Design review of a minibinder against RecX

A loop phenylalanine, preceded by two glycines, marks this site on the regulatory protein RecX from Synergistota. Helices bearing leucines, arginines and acidic residues surround it.

Target sequence: MWKRRDRDLPAGEKTAGSADLERYLLNLLSRGILPAAKVREKLAARGASPEEADGLILRFEEGGFIDDRAYAVLFADSRPDWGPIRLRDELRRRGVSSSFIREALEDIDEEARAKALAEELASRGLEAEKIIGRLLRRGFSFSVCRKVTERACEGEG

Starting design, 76 residues: GKAYLKLRYAIGNLGSGVPKLYDLGDPEAYEEYKQRFISKGEDLIAEMEAIRDKLSEEEKQLLEDLKKEVEKVKKQ

Predicted starting complex, target first:
Amino acid sequence: MWKRRDRDLPAGEKTAGSADLERYLLNLLSRGILPAAKVREKLAARGASPEEADGLILRFEEGGFIDDRAYAVLFADSRPDWGPIRLRDELRRRGVSSSFIREALEDIDEEARAKALAEELASRGLEAEKIIGRLLRRGFSFSVCRKVTERACEGEG
Amino acid sequence: GKAYLKLRYAIGNLGSGVPKLYDLGDPEAYEEYKQRFISKGEDLIAEMEAIRDKLSEEEKQLLEDLKKEVEKVKKQ
């Protein structure tokens, strides 16, 4: 019903090694989205040449299995208690291009995210100093951390 | 914007991934992958229906396409 098997395999080479790498990637990516840089690392560890890895990554990008632009959005969306500083640093470490990172983070409301986390921590009884420390570690700017923590502790009073 | 990327990614995985695993003849991986993507697809459908009035025409079409892909996969 979906994609047939007629010409989806690597061009002109149906060796056991090529099919094994493709099966490996399908199983790997079935567990969740990964950025192209991580996929390349995994292929290299499995003995793929740079040329084999490039070809597989291109095919998997065309098939929608690898998409760094979508990865950046999904990464940030799944971490609603992280601030932009930590999101950007971690996405960069994972090899996502700066343009995709910028695009994914441009609509994030840092203050709203920080406020939600500060209110949750205050409701658990954490002191303001500990709340600020938790927010800083999550990658929120200091000015935002102070602002939302002050408000959350006032509401507690 | 982000709805478009989420929908596009989900459709790509259902439209390409499930058939490729089936074609490679790995039935255990196929069934595990199939169930995981049906579940994720249904979760995303529910999320997008909740904000349907905020979706663009293109995003609404992608949402309908995703529903069709999920139903096709369920019938396999």

Nothing was tested at the bench; all structures and effects on binding were computed. Each variant was made from the best design so far, called the reference, and compared with it. Edited positions always belong to the binder.

The first variant was Y9->F/L24->K/E69->Q. In helix 1, Y9 had rested against target I33 and A70, and L24 had grazed target R5, R23 and L26; E69, in helix 3, had no lasting contact. The variant was a poorer predicted binder and was set aside. It could not be placed reliably on the target, so contacts offered no explanation.

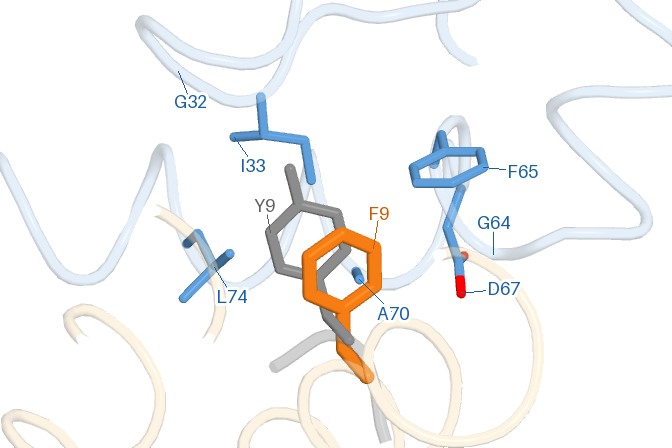
Y9->F near target I33, F65 and A70, with the old side chain gray, the new one orange and target residues blue. Here and below, any dashes link polar atoms that lie close in one sampled model; the text goes by what most predictions agree on, which may be fewer bonds.

G12->T replaced a helix 1 glycine that had just reached target G63. Predicted binding was about the same, and the start remained the reference. The binding geometry was too uncertain to interpret.

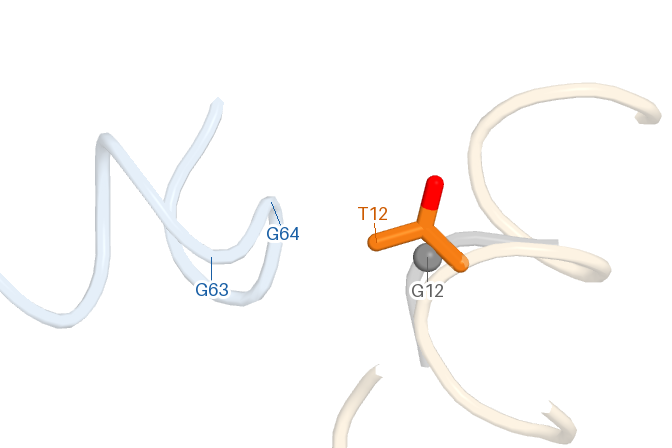
G12->T beside target G63 and G64.

S16->K changed a helix 1 serine lying against target G63. This was superior by the score and became the reference. Lysine met the same glycine, and its longer, positive side chain may have suited a loop that also carries the acidic E62.

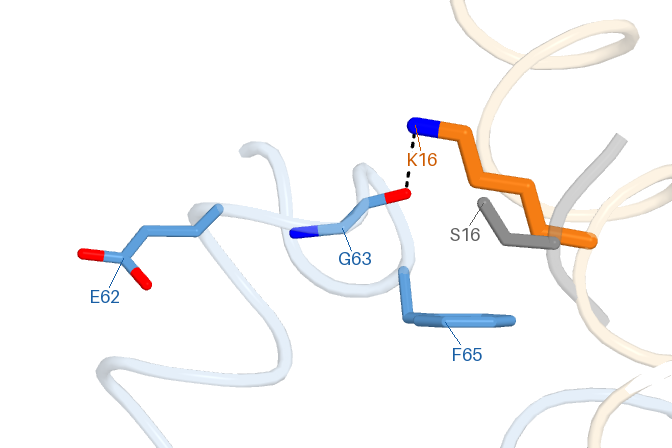
S16->K with target E62, G63 and F65.

L5->Y/L21->M exchanged two helix 1 leucines, the first touching target R69 and V73 and the second target L26. The pair was predicted to bind far more tightly and was carried forward. Both positions kept their partners, while tyrosine added target A70 and L74 and methionine added target R23. A broad ring and a flexible chain probably covered more nonpolar surface, though their contributions could not be separated.

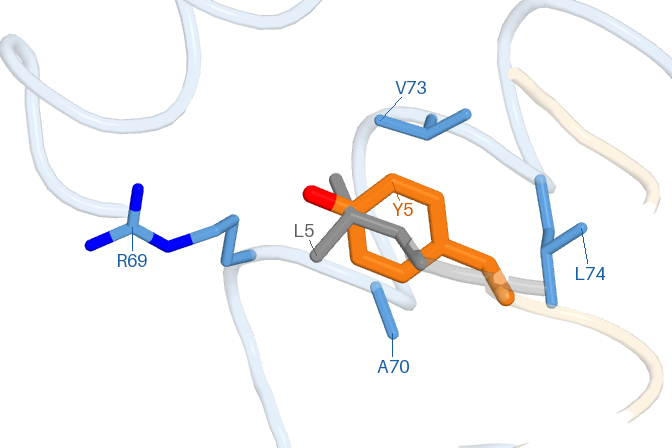
L5->Y with target R69, A70, V73 and L74.

Next came G12->T/K20->M/Y22->R, all in helix 1. G12 had brushed target F65, K20 had leaned on target L26, and Y22 had no regular partner. The result, a better predicted binder, became the reference. T12 lay against target G64 and F65, M20 reached target E22, L26, F60 and F65, and R22 stayed out of the interface. Methionine plausibly suited this largely hydrophobic patch better than charged lysine, but that edit was not tried alone.

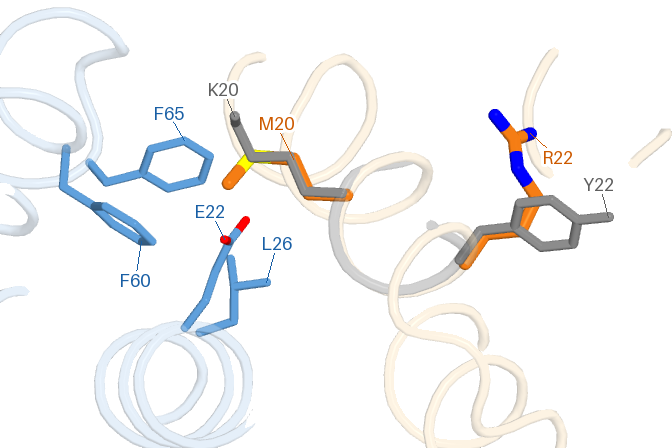
K20->M/Y22->R with target E22, L26, F60 and F65.

K16->S/L24->Q/Y33->W spanned two helices. K16 had contacted target F65 and hydrogen-bonded to the G63 backbone, L24 had met target A19, E22 and R23, and Y33, in helix 2, had covered target L26 and S30. Far inferior by the score, the variant was dropped. Serine lost the bond and F65, glutamine touched only target R23 and L26, and tryptophan moved to target N27. Several losses in packing may have added up.

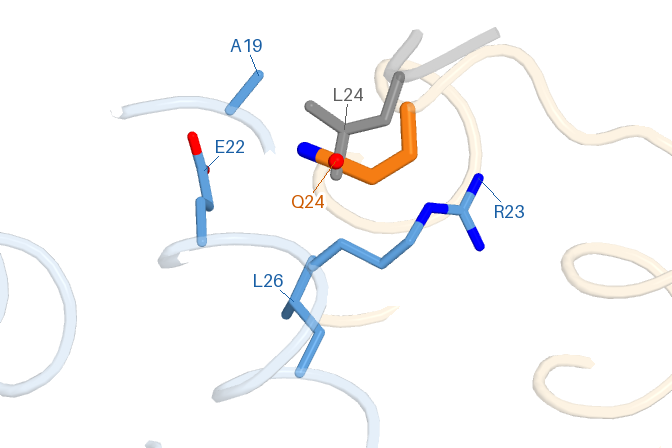
L24->Q with target A19, E22, R23 and L26.

In N13->Y/M20->A/Y33->W, the helix 1 asparagine had touched target F65, M20 had filled the hydrophobic patch, and Y33 had rested on target L26 and S30. This variant was predicted to bind much more weakly, and the reference stood. Y13 hydrogen-bonded to the target backbone at L26, L29 and S30, and W33 met target N27 and S30, but A20 scarcely reached L26. The new bonds may not have repaid the emptied patch or the added bulk.

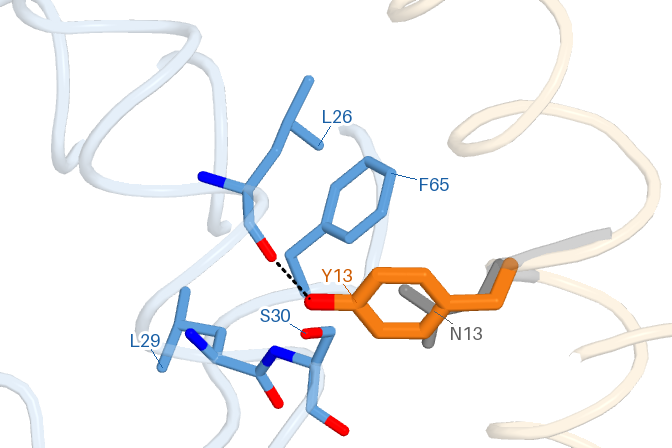
N13->Y with target L26, L29, S30 and F65.

M20->S/K40->D replaced the same methionine along with a helix 2 lysine bonded to the backbone of target S30. It gave a poorer predicted binder and was not kept. Serine only skimmed target E22 and L26, and aspartate found no stable partner. Lost hydrophobic cover was again a likely cause, although the edit at 40 could have contributed.

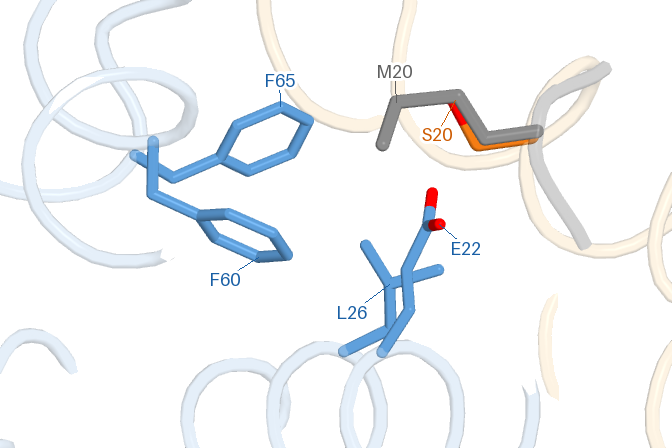
M20->S with target E22, L26, F60 and F65.

Y9->L/G17->W altered a tyrosine that had touched target I33 and bonded to the L29 backbone, and a helix 1 glycine in faint contact with target L26 and F65. By the score it was far inferior, leaving the reference in place. Leucine retained I33 without the bond. Tryptophan lay against target L26, S30 and F65, while binder M20 lost target F60, suggesting that the large ring disturbed nearby packing.

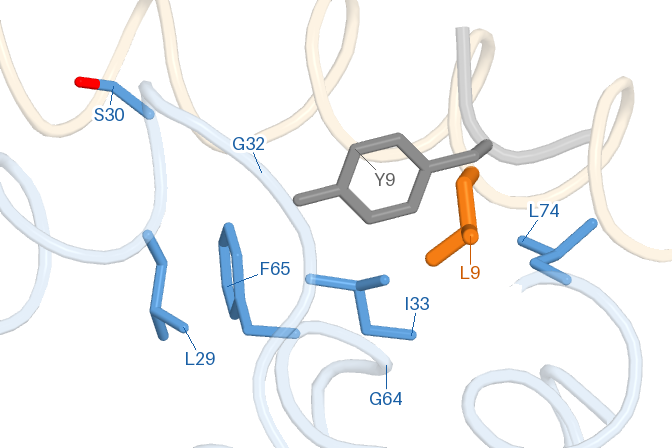
Y9->L with target L29, I33 and F65.

F37->A removed a helix 2 ring that had sat on target S30. The variant was predicted to bind more tightly and became the reference. Alanine made no persistent contact, but binder R36 and K40 now reached target R31, and binder Y9 gained a hydrogen bond to the target F65 backbone. Less bulk over the small polar serine perhaps let the neighbours settle, even though K40 lost its bond there.

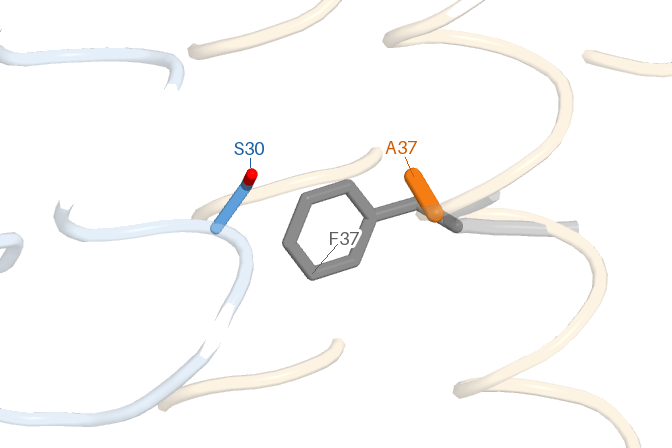
F37->A opposite target S30.

L24->V shortened the leucine lying across target A19, E22 and R23. It was roughly level by the score, so leucine stayed. Valine touched only R23, and fresh packing of binder D26 on that arginine may have compensated.

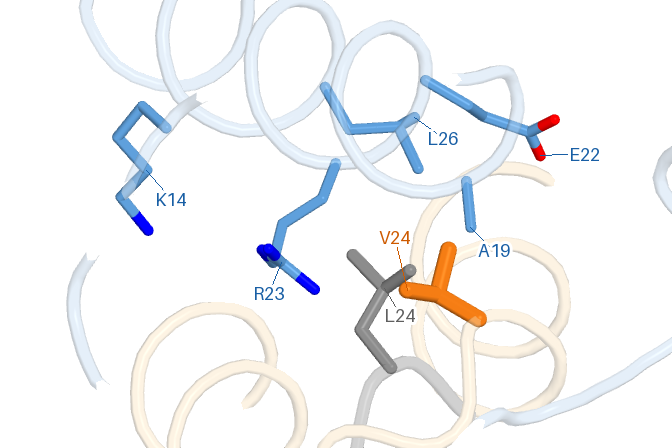
L24->V with target A19, E22, R23 and L26.

Y9->V/R36->Y changed two hydrogen-bonding residues. Y9 had bonded to the target backbone at L29 and F65; R36, in helix 2, had bonded to target N27 and S30 while close to the like-charged R31. The variant was inferior by the score and was discarded. Valine hardly reached target I33, and Y36 rested on S30 and R31 without bonding. Lost hydrogen bonds and packing probably outweighed any relief from charge repulsion.

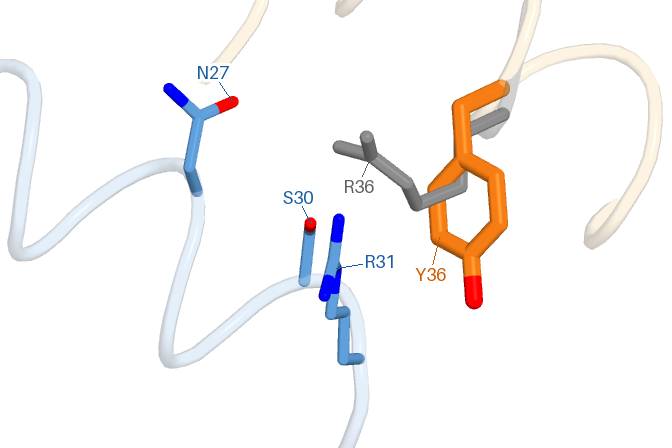
R36->Y with target N27, S30 and R31.

G17->F put a ring where glycine had lightly touched target L26 and F65. This was a much poorer predicted binder, and glycine was retained. Phenylalanine contacted target L26, L29 and F65, but the binder shifted, and its K2 lost a salt bridge to target D77. The ring apparently fitted only by displacing the helix.

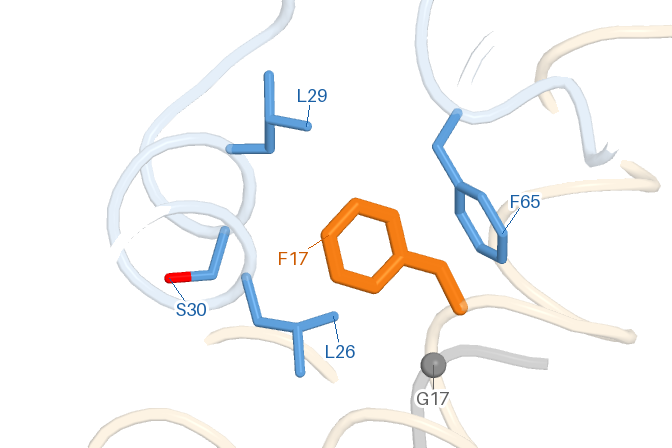
G17->F with target L26, L29, S30 and F65.

K2->R swapped the lysine paired with target D77 at the beginning of helix 1. Predicted binding hardly changed, and the reference was kept. Arginine formed the same salt bridge, suggesting that either positive side chain served.

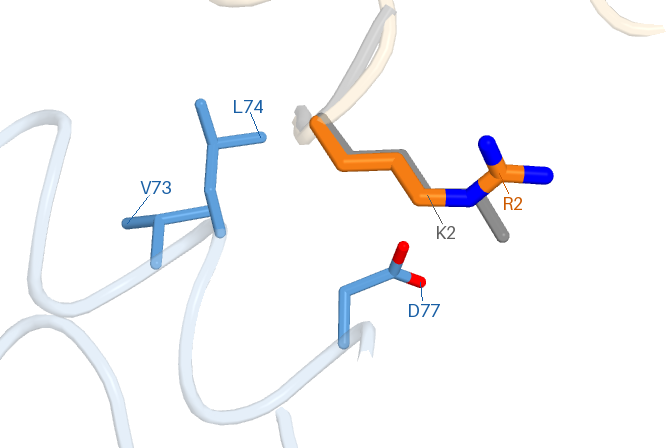
K2->R with target V73, L74 and D77.

T12->S/N13->D edited a threonine against target G64 and F65 and an asparagine now only fringing target L29, S30 and F65. The variant was a comparable predicted binder and was not adopted. S12 kept G64 and bonded to the target G63 backbone, while D13 grazed F65. Binder K16 lost its bond and Y9 switched backbone partners, so gains and losses may have cancelled.

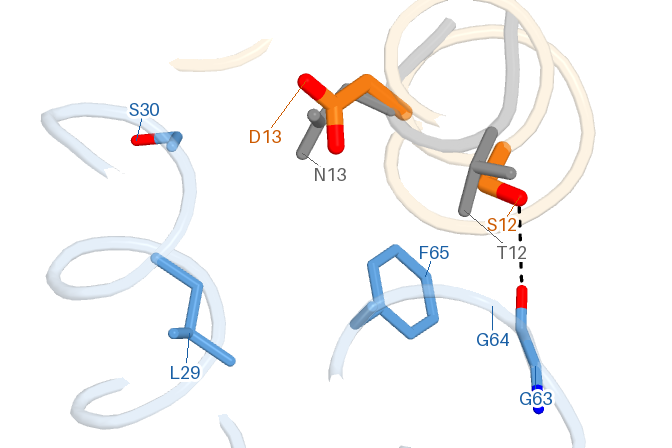
T12->S/N13->D with target G63, G64 and F65.

G17->A added a methyl group to the glycine facing target L26 and F65. It was predicted to bind far more weakly and was rejected. Alanine pressed on F65, while binder K16 lost its packing on target G63 and binder D26 its salt bridge to target R23. Together with the larger substitutions, this implied that the helix passed too close to the target to accommodate a side chain here.

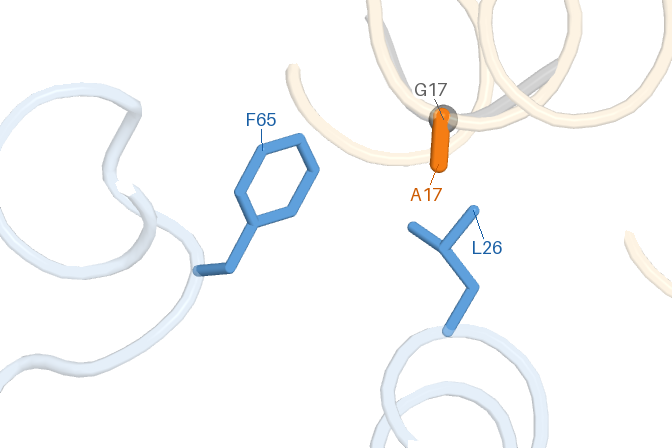
G17->A with target L26 and F65.

The best design overall carried L5->Y/G12->T/S16->K/K20->M/L21->M/Y22->R/F37->A. It was a far better predicted binder than the start, with a confidently modelled interface.

Final sequence: GKAYYKLRYAITNLGKGVPMMRDLGDPEAYEEYKQRAISKGEDLIAEMEAIRDKLSEEEKQLLEDLKKEVEKVKKQ

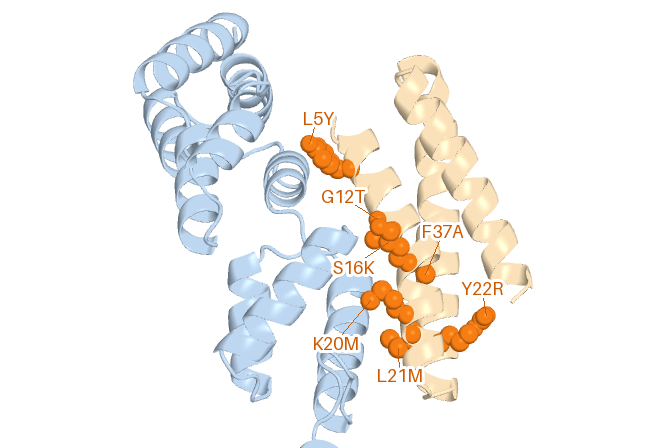
The final complex, with the target pale blue, the binder pale orange and side chains that differ from the start as orange spheres.

The predictions favored a first helix with substantial side chains on either side of a glycine at 17. These were Y5 over target A70, V73 and L74, Y9 bonding to the target backbone beside I33, M20 across target L26, F60 and F65, and M21 against target R23 and L26. Support for those four came from combined edits, whereas single edits supported G17, K16 beside the target's glycine loop, and a small residue at 37. Either lysine or arginine at 2 suited target D77, and either leucine or valine at 24 suited target R23. The predictions argued most clearly against a side chain at 17 and, with less certainty, against shortening M20, replacing Y9 or placing tryptophan at 33.